Student: A tryptophan sits in a loop at the binding site of our target, a stress responsive alpha/beta barrel protein from Sphingobacteriaceae. The binder is a nanobody, numbered sequentially along its chain.

Target: MNKELLHSVLFWLDPALPAEEVENFKGFFEELEKIPTVKKLQFGRAASTGERAVVDNSFTYSMVATFASLEDHDSYQEDDLHHRAIEKYSKYWTKVVVHDMLVI

Starting nanobody: QVQLQESGGGLVQAGGSLRLSCAASGRTKSINEIAWFRQTPGKEREFVAAIDWHYYQALYADSVKGRLTISRGNAKNTVSLQMNVLKPDDTAVYYCAAIRYRGGIDTVYWGQGTQVTVSS

The predicted pose of the binder on its target:
């Protein structure tokens, strides 16, 4: 049986961006969710859950995409829409962290 | 199915700079990462720097941190390695590599290499 994959990405945007441009960055996720192999995509801003040693809420946006399989994730990465979305929005971020999880 | 061509190597005095370029062609959408490695005779290839093809985030070996910068090149499907404050120990053949991660398999495509020689 194929295990689902959760693709989690944290984005730190350029702190010099005006608030309007930070808001416009949502368009990146709106483009990515059109990719056929994306089963589900959720995105949002860092939450105010407290300042603790184990909490890193310093990111600007987080995204979690669900794929039915590793193959679907790999196809997503090679999709023309993925490359075009990256090309359009890559100027917005200064740091990215990815965590990929196979659901047990 | 990815071809790589390095350019920009040469002879330079210690303390000088060089800019290497790596041009990718073929199935470039399948690339996940472009990396630079270097090799001196009798030693294994040493990782220098990498840039993620999707997010353009860079990673550097400790030995070159602060002196070398990997970035997107000006031309499509190119990556640059700016090398500053060069030392004789930086003398090596520099290879670019394109790495594809698919189906749990890592596939590496290598360029032919470009010689960098740093003289005292």
């Amino acid at each position: 049986m194929n295990k689902e994959l959760l693709h989690s990405v944290l984005f730190w945007l350029d702190p010099a961006l005006p608030a309007e441009e930070v808001e416009n960055f949502k368009g990146f996720f709106e483009e990515l969710e059109k990719i056929p192999t994306v089963k589900k995509l959720q995105f949002g801003r860092a939450a105010s859950t407290g300042e603790r040693a184990v909490v890193d809420n310093s990111f600007t946006y987080s995204m979690v995409a669900t794929f039915a399989s590793l193959e679907d994730h790999d196809s997503y990465q090679e999709d023309d829409l993925h490359h075009r979305a990256i090309e359009k929005y890559s100027k917005y971020w200064t740091k990215v962290v990815v965590h990929d999880m196979l659901v047990i | 199915q990815v071809q790589l061509q390095e350019s920009g190597g040469g002879l330079v005095q210690a303390g000088g700079s060089l800019r290497l370029s790596c041009a990718a062609s073929g199935r470039t959408k399948s690339i996940n990462e472009i990396a630079w490695f270097r090799q001196t005779p009798g030693k294994e290839r040493e990782f220098v720097a990498a840039i993620d093809w999707h997010y353009y985030q860079a990673l550097y070996a400790d030995s070159v941190k602060g002196r070398l910068t990997i970035s997107r090149g000006n031309a499509k499907n190119t990556v640059s390695l700016q090398m500053n404050v060069l030392k004789p120990d930086d003398t090596a053949v520099y290879y670019c590599a394109a790495i594809r991660y698919r189906g749990g398999i890592d596939t590496v495509y290598w360029g032919q290499g470009t010689q960098v020689t740093v003289s005292s």

How do they meet?

Tutor: All structures and outcomes here come from computation, with nothing measured experimentally. That tryptophan is target W93, which joins F11, I86, V96 and V98 around binder Y55 in CDR2. The binder's CDR1 lies against target D80 and H83, while CDR3 faces the acidic target residues E71, D74 and E78. Each trial alters the best binder so far, the template, and is compared with it.

Student: What does Y55A/R100K do?

Tutor: It ranks lower, so the starting design remains the template. Alanine keeps the backbone hydrogen bond to target W93, but of the tyrosine's hydrophobic packing, only the contact with V96 survives. In CDR3, lysine fails to maintain the arginine's salt bridge to target E78. Either loss could be responsible.

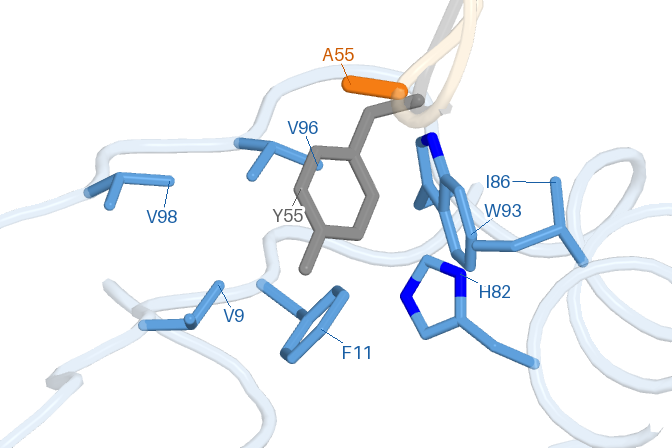
Y55A beside target F11, I86, W93 and V96, with the old side chain gray, the new one orange and target residues blue. Here and below, any dashes link polar atoms that lie close in one sampled model; some don't hold up in repeat predictions, and the text doesn't count them.

Student: And K29N, in CDR1?

Tutor: That is predicted to be beneficial, and N29 enters the template. Lysine forms a salt bridge with target D80 and a backbone hydrogen bond to H83. Asparagine gives these up and rests against target E78 and H83. The contacts don't readily explain the gain.

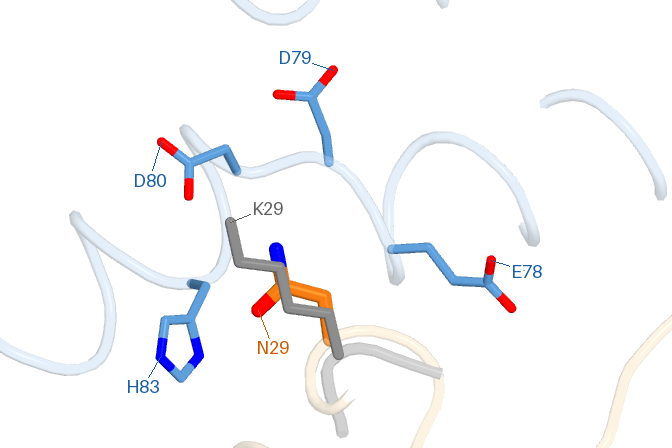
K29N with target E78, D80 and H83.

Student: How does Y56I, in CDR2, fare?

Tutor: It underperforms in silico and is dropped. Tyrosine lies against target I86 and S90, whereas isoleucine only grazes W93. The shorter, branched side chain may fit this edge of the hydrophobic patch less well.

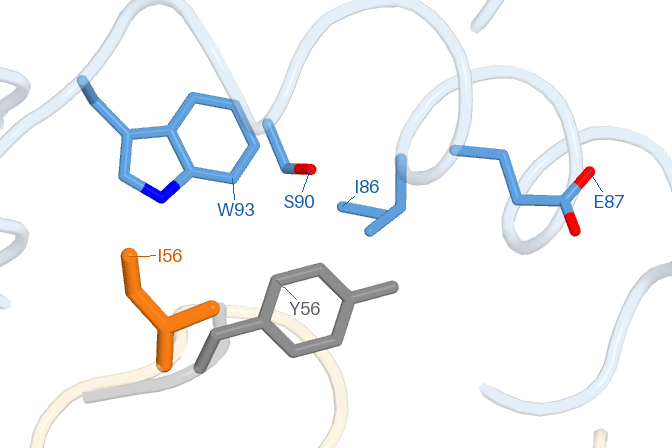
Y56I with target I86, S90 and W93.

Student: What about R27D/S30N, both in CDR1?

Tutor: The pair ranks lower. Binder position 27 has no lasting target contact with either charge. Position 30 goes from brushing target E78 to making a backbone hydrogen bond with it, so the contacts leave the decline unexplained.

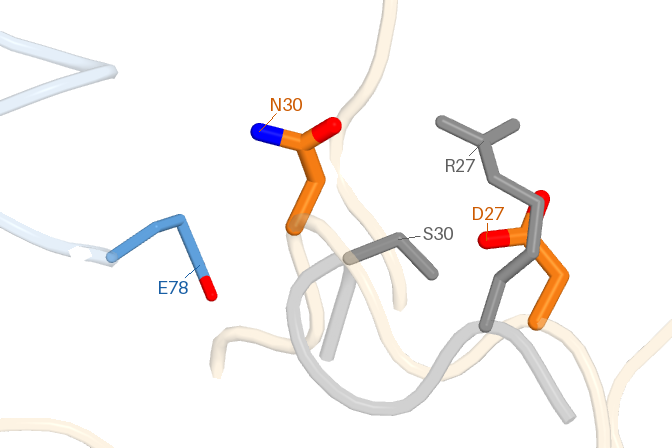
R27D/S30N near target E78, with the old binder superimposed on the new pose.

Student: Suppose the trial is S30G/R102S?

Tutor: That is predicted to destabilize the complex. In CDR3, R102 forms salt bridges with target E71 and E78, leans on D74 and hydrogen bonds to S75. Serine, short and uncharged, does none of this. Binder G30 gains a backbone hydrogen bond to target E78, but the pose shifts and binder R100 loses its salt bridge. Removing the arginine is the likelier cause, though it isn't isolated.

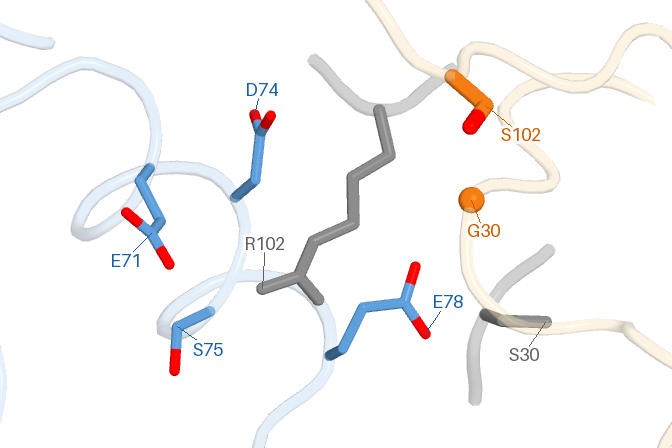
S30G/R102S with target E71, D74, S75 and E78.

Student: What comes of S30T/G103W?

Tutor: It is predicted to be harmful. Threonine sits more closely against target E78 than serine does. In CDR3, tryptophan reaches target L70 but forfeits glycine's backbone hydrogen bond to D74, and binder R102 lets go of target E71 and S75. The bulky ring may disturb the loop.

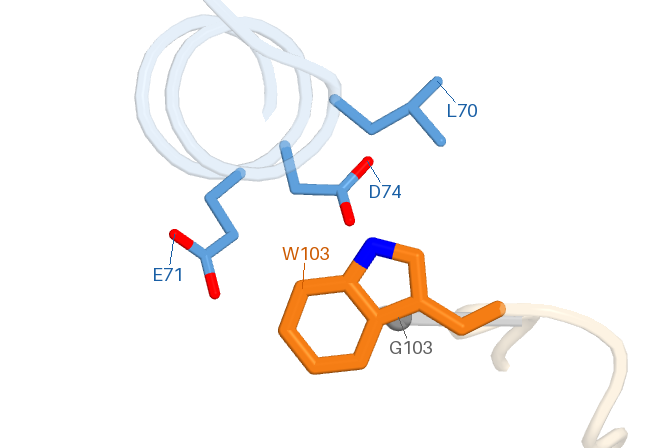
G103W with target L70, E71 and D74.

Student: And N29K/I105G?

Tutor: This ranks far lower. Lysine restores the salt bridge to target D80, and binder position 105, in CDR3, has no persistent target contact before or after. Yet binder R100 loses target E78, and binder R102 trades target E71 and S75 for a salt bridge with D74. Perhaps I105 supports the loop's shape, although undoing the earlier gain at 29 may also count.

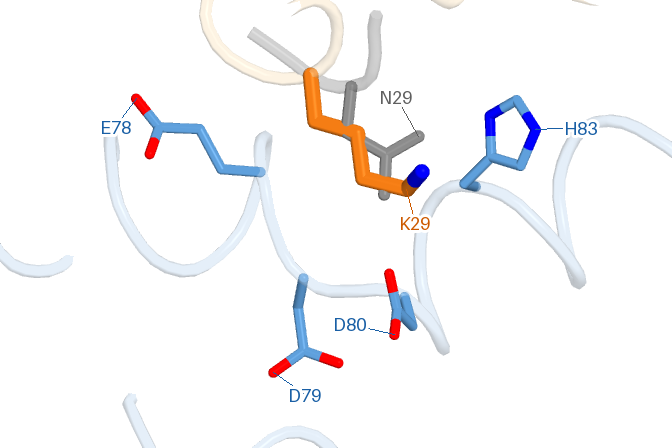
N29K with target E78, D80 and H83.

Student: What happens with Y56G/Q57M, in CDR2?

Tutor: It outperforms the template in silico, and both changes are carried forward alongside N29. Glycine abandons the tyrosine's contacts with target I86 and S90, while binder H54 now touches I86. Methionine exchanges glutamine's hydrogen bond to the target V96 backbone for packing against T94 and K95. Its flexible, nonpolar chain plausibly suits the carbon-rich parts of those strand residues, but this trial cannot divide the credit.

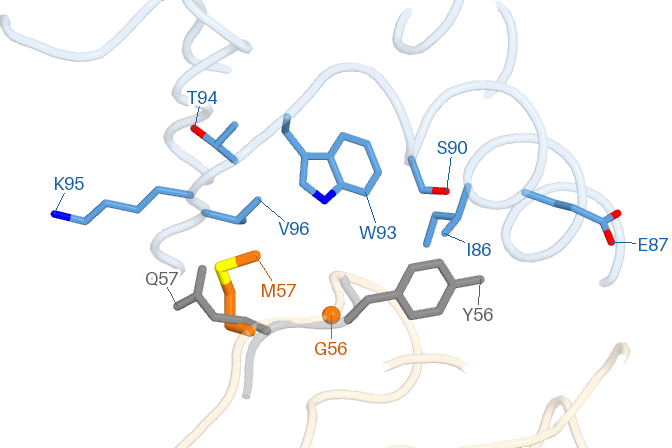
Y56G/Q57M with target I86, S90, T94, K95 and V96.

Student: How about N29Y/Y55F?

Tutor: The combination is predicted to be deleterious. In this template N29 hydrogen bonds to target D80; tyrosine loses that bond while staying against H83. Phenylalanine at 55 keeps most of the hydrophobic contacts, losing target V98 and gaining I86. The cost could lie at either position.

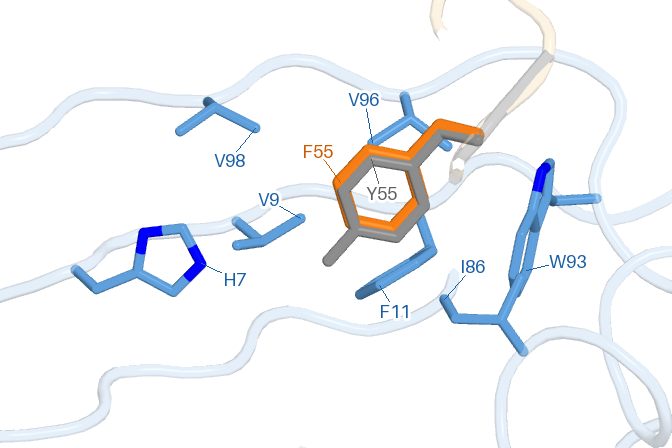
Y55F among target F11, I86, W93, V96 and V98.

Student: And N29K/Y55W, at the same positions?

Tutor: It ranks lower too. Tryptophan keeps the tyrosine's partners and adds target F28 and I86, while lysine turns the hydrogen bond with target D80 into a salt bridge. More contact evidently need not mean a better prediction. Since lysine already trails asparagine at 29, we cannot simply blame the tryptophan.

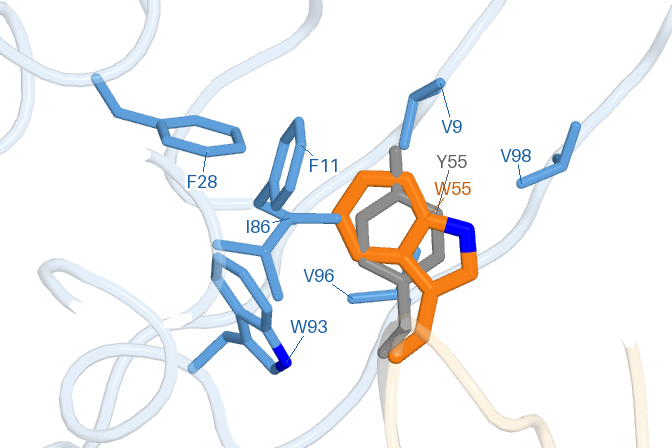
Y55W among target F11, F28, I86, W93 and V96.

Student: What does M57E do?

Tutor: It is predicted to be strongly deleterious. Glutamate still touches target K95 and hydrogen bonds to the V96 backbone, but loses methionine's contact with T94. No salt bridge to K95 appears, so the charge may be paying to shed water with little in return.

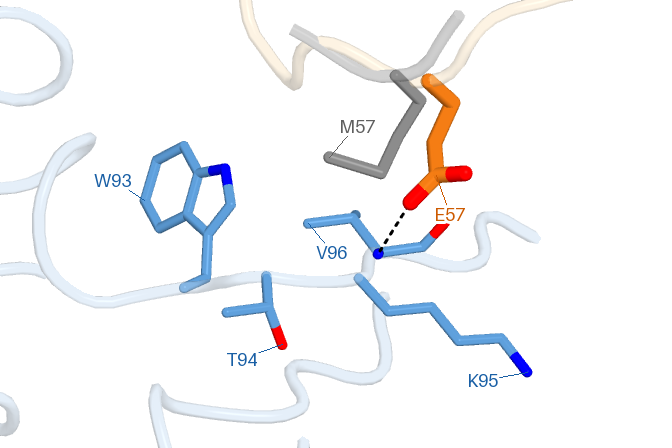
M57E with target T94, K95 and V96.

Student: And R100Y, in CDR3?

Tutor: That ranks far below the template. Tyrosine finds no stable partner, the salt bridge to target E78 disappears, and binder R102 loses its hydrogen bond to target S75. This change stands alone, so it points directly to R100. As lysine also misses E78, arginine's reach and shape probably matter along with its charge.

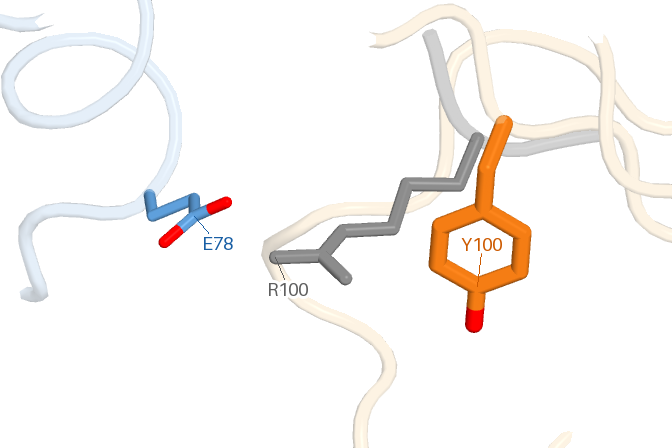
R100Y near target E78.

Student: What is the prediction for G103Y?

Tutor: It underperforms in silico. Tyrosine lies against target E71 and hydrogen bonds to it, but the backbone bond to target D74 is lost, just as with tryptophan. Glycine may permit a close backbone approach that these rings prevent.

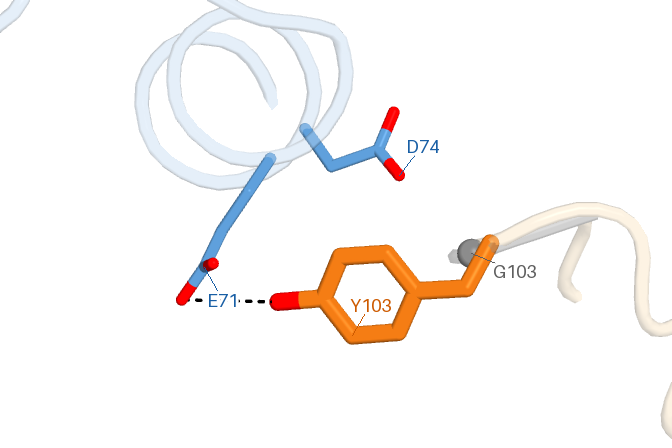
G103Y with target E71 and D74.

Student: What if glutamine returns, with M57Q?

Tutor: The reversal is predicted to be harmful. Glutamine recovers its hydrogen bond to the target V96 backbone and loses the packing on T94 and K95. With binder G56 held constant, this isolates a benefit from methionine. Together with the glutamate result, it suggests that nonpolar contact here is worth more than that hydrogen bond.

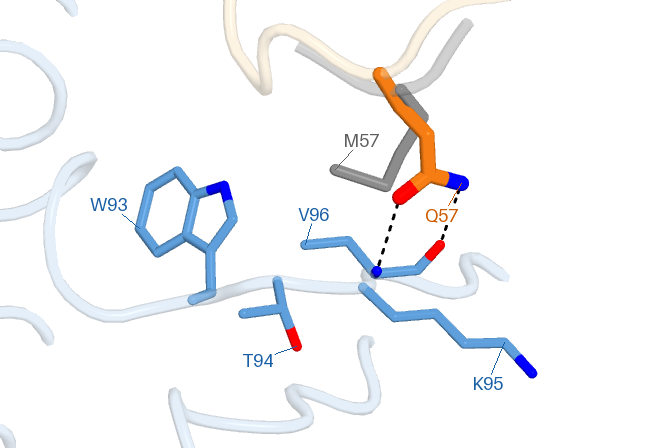
M57Q with target T94, K95 and V96.

Student: How does Y55L compare?

Tutor: It ranks lower. Leucine retains the backbone hydrogen bond and packing with target W93, but no longer reaches F11, V96 or V98. Being hydrophobic seems insufficient; a broad ring probably spans this patch better.

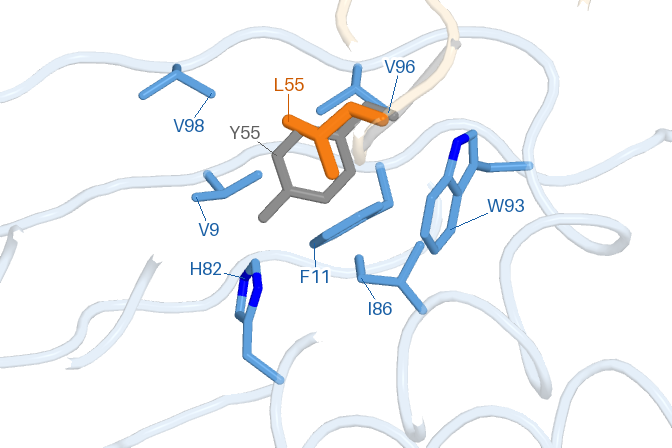
Y55L among target F11, W93, V96 and V98.

Student: And H54Q/R102L?

Tutor: That is predicted to destabilize the complex greatly. In CDR2, glutamine keeps histidine's contact with target H82 and adds hydrogen bonding to Q77, but loses I86. Leucine at 102 merely skims target D74, without arginine's bonds to S75 and E78. A nonpolar residue seems poorly matched to that acidic helix, though both changes may contribute.

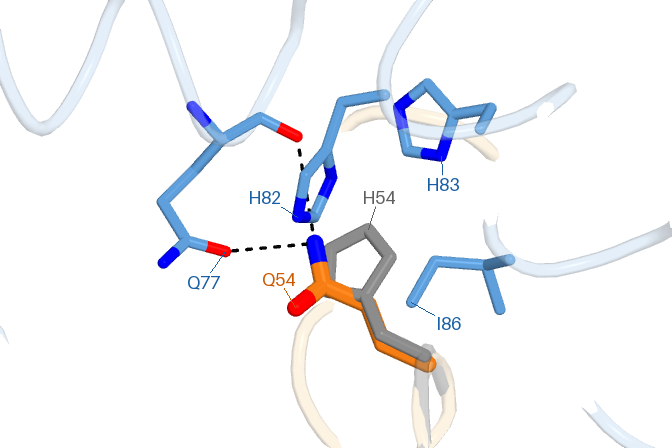
H54Q with target Q77, H82 and I86.

Student: What about S30N/Y101G?

Tutor: It underperforms by a wide margin in silico. Position 30 switches from packing against target E78 to a backbone hydrogen bond with it. In CDR3, Y101 has only a glancing contact with target D74, which glycine lacks. However, binder N29 also loses target H83, and binder H54 moves from target H82 and I86 to Q77. The tyrosine may help arrange the binder's loops, but its effect isn't isolated.

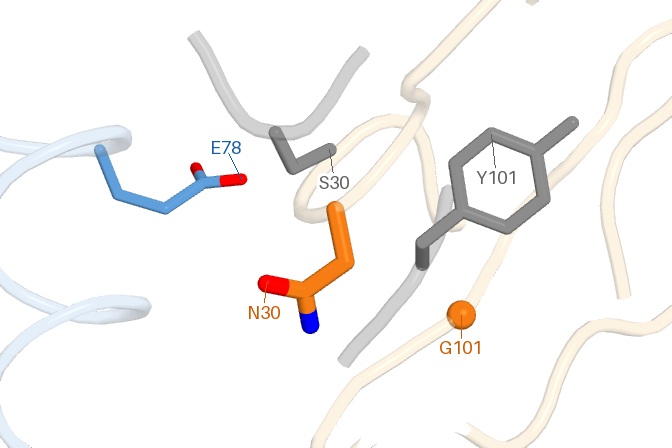
S30N/Y101G near target E78.

Student: And S30N/H54L?

Tutor: This pair is predicted to stabilize the complex and becomes the template. Asparagine rests against target E78, as serine does. Leucine keeps histidine's contact with target I86 and swaps H82 for H83, while binder N29 gains a backbone hydrogen bond to target H83. Nonpolar packing on this helix is a plausible explanation. S30N also appears in lower-ranking pairs, but neither change is seen alone, so the credit stays open.

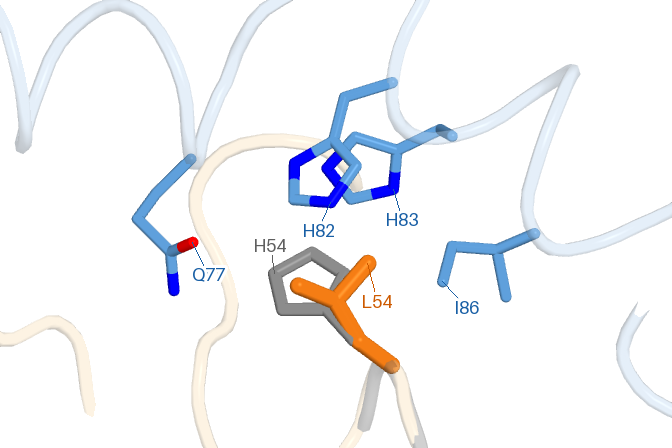
H54L with target H82, H83 and I86.

Student: Which design comes out best overall?

Tutor: That latest template, carrying K29N/S30N/H54L/Y56G/Q57M. It ranks far higher than the start, and its interface is predicted with confidence.

Final nanobody: QVQLQESGGGLVQAGGSLRLSCAASGRTNNINEIAWFRQTPGKEREFVAAIDWLYGMALYADSVKGRLTISRGNAKNTVSLQMNVLKPDDTAVYYCAAIRYRGGIDTVYWGQGTQVTVSS

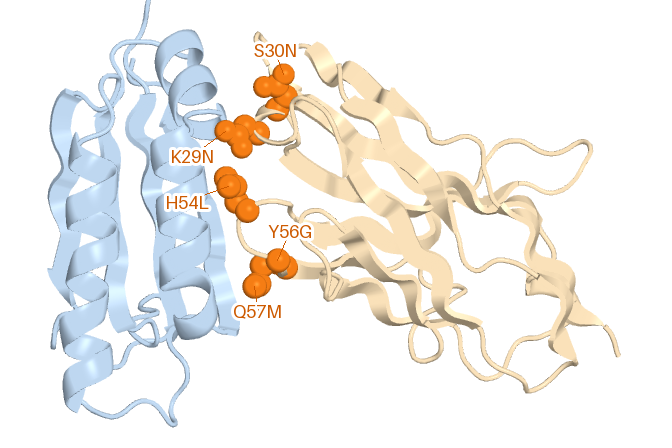
The whole final complex, with the target pale blue, the binder pale orange and side chains that differ from the start as orange spheres.

Student: So what does this target want from a binder?

Tutor: The predictions favor nonpolar contact from CDR2 and positive charge from CDR3. Binder Y55 covers target F11, I86, W93 and V96, with a backbone hydrogen bond to W93. Leucine there does worse, as do designs with alanine, phenylalanine or tryptophan, although those carry other changes. Beside target K95, binder position 57 prefers methionine to glutamine or glutamate. Binder L54, against target H83 and I86, is supported only as part of a pair, as are binder G56 and N30.

On the acidic helix, the predictions favor arginines at binder positions 100 and 102, both pairing with target E78 and the latter also with E71, and glycine at 103 for its backbone bond to target D74. Next to target H83, asparagine is preferred over lysine at binder position 29.

They argue against replacing either arginine, putting a large ring at 103, or placing isoleucine at 56. They also suggest caution about trimming binder Y101 or I105 to glycine, since residues with little target contact may still hold the binding loops in place.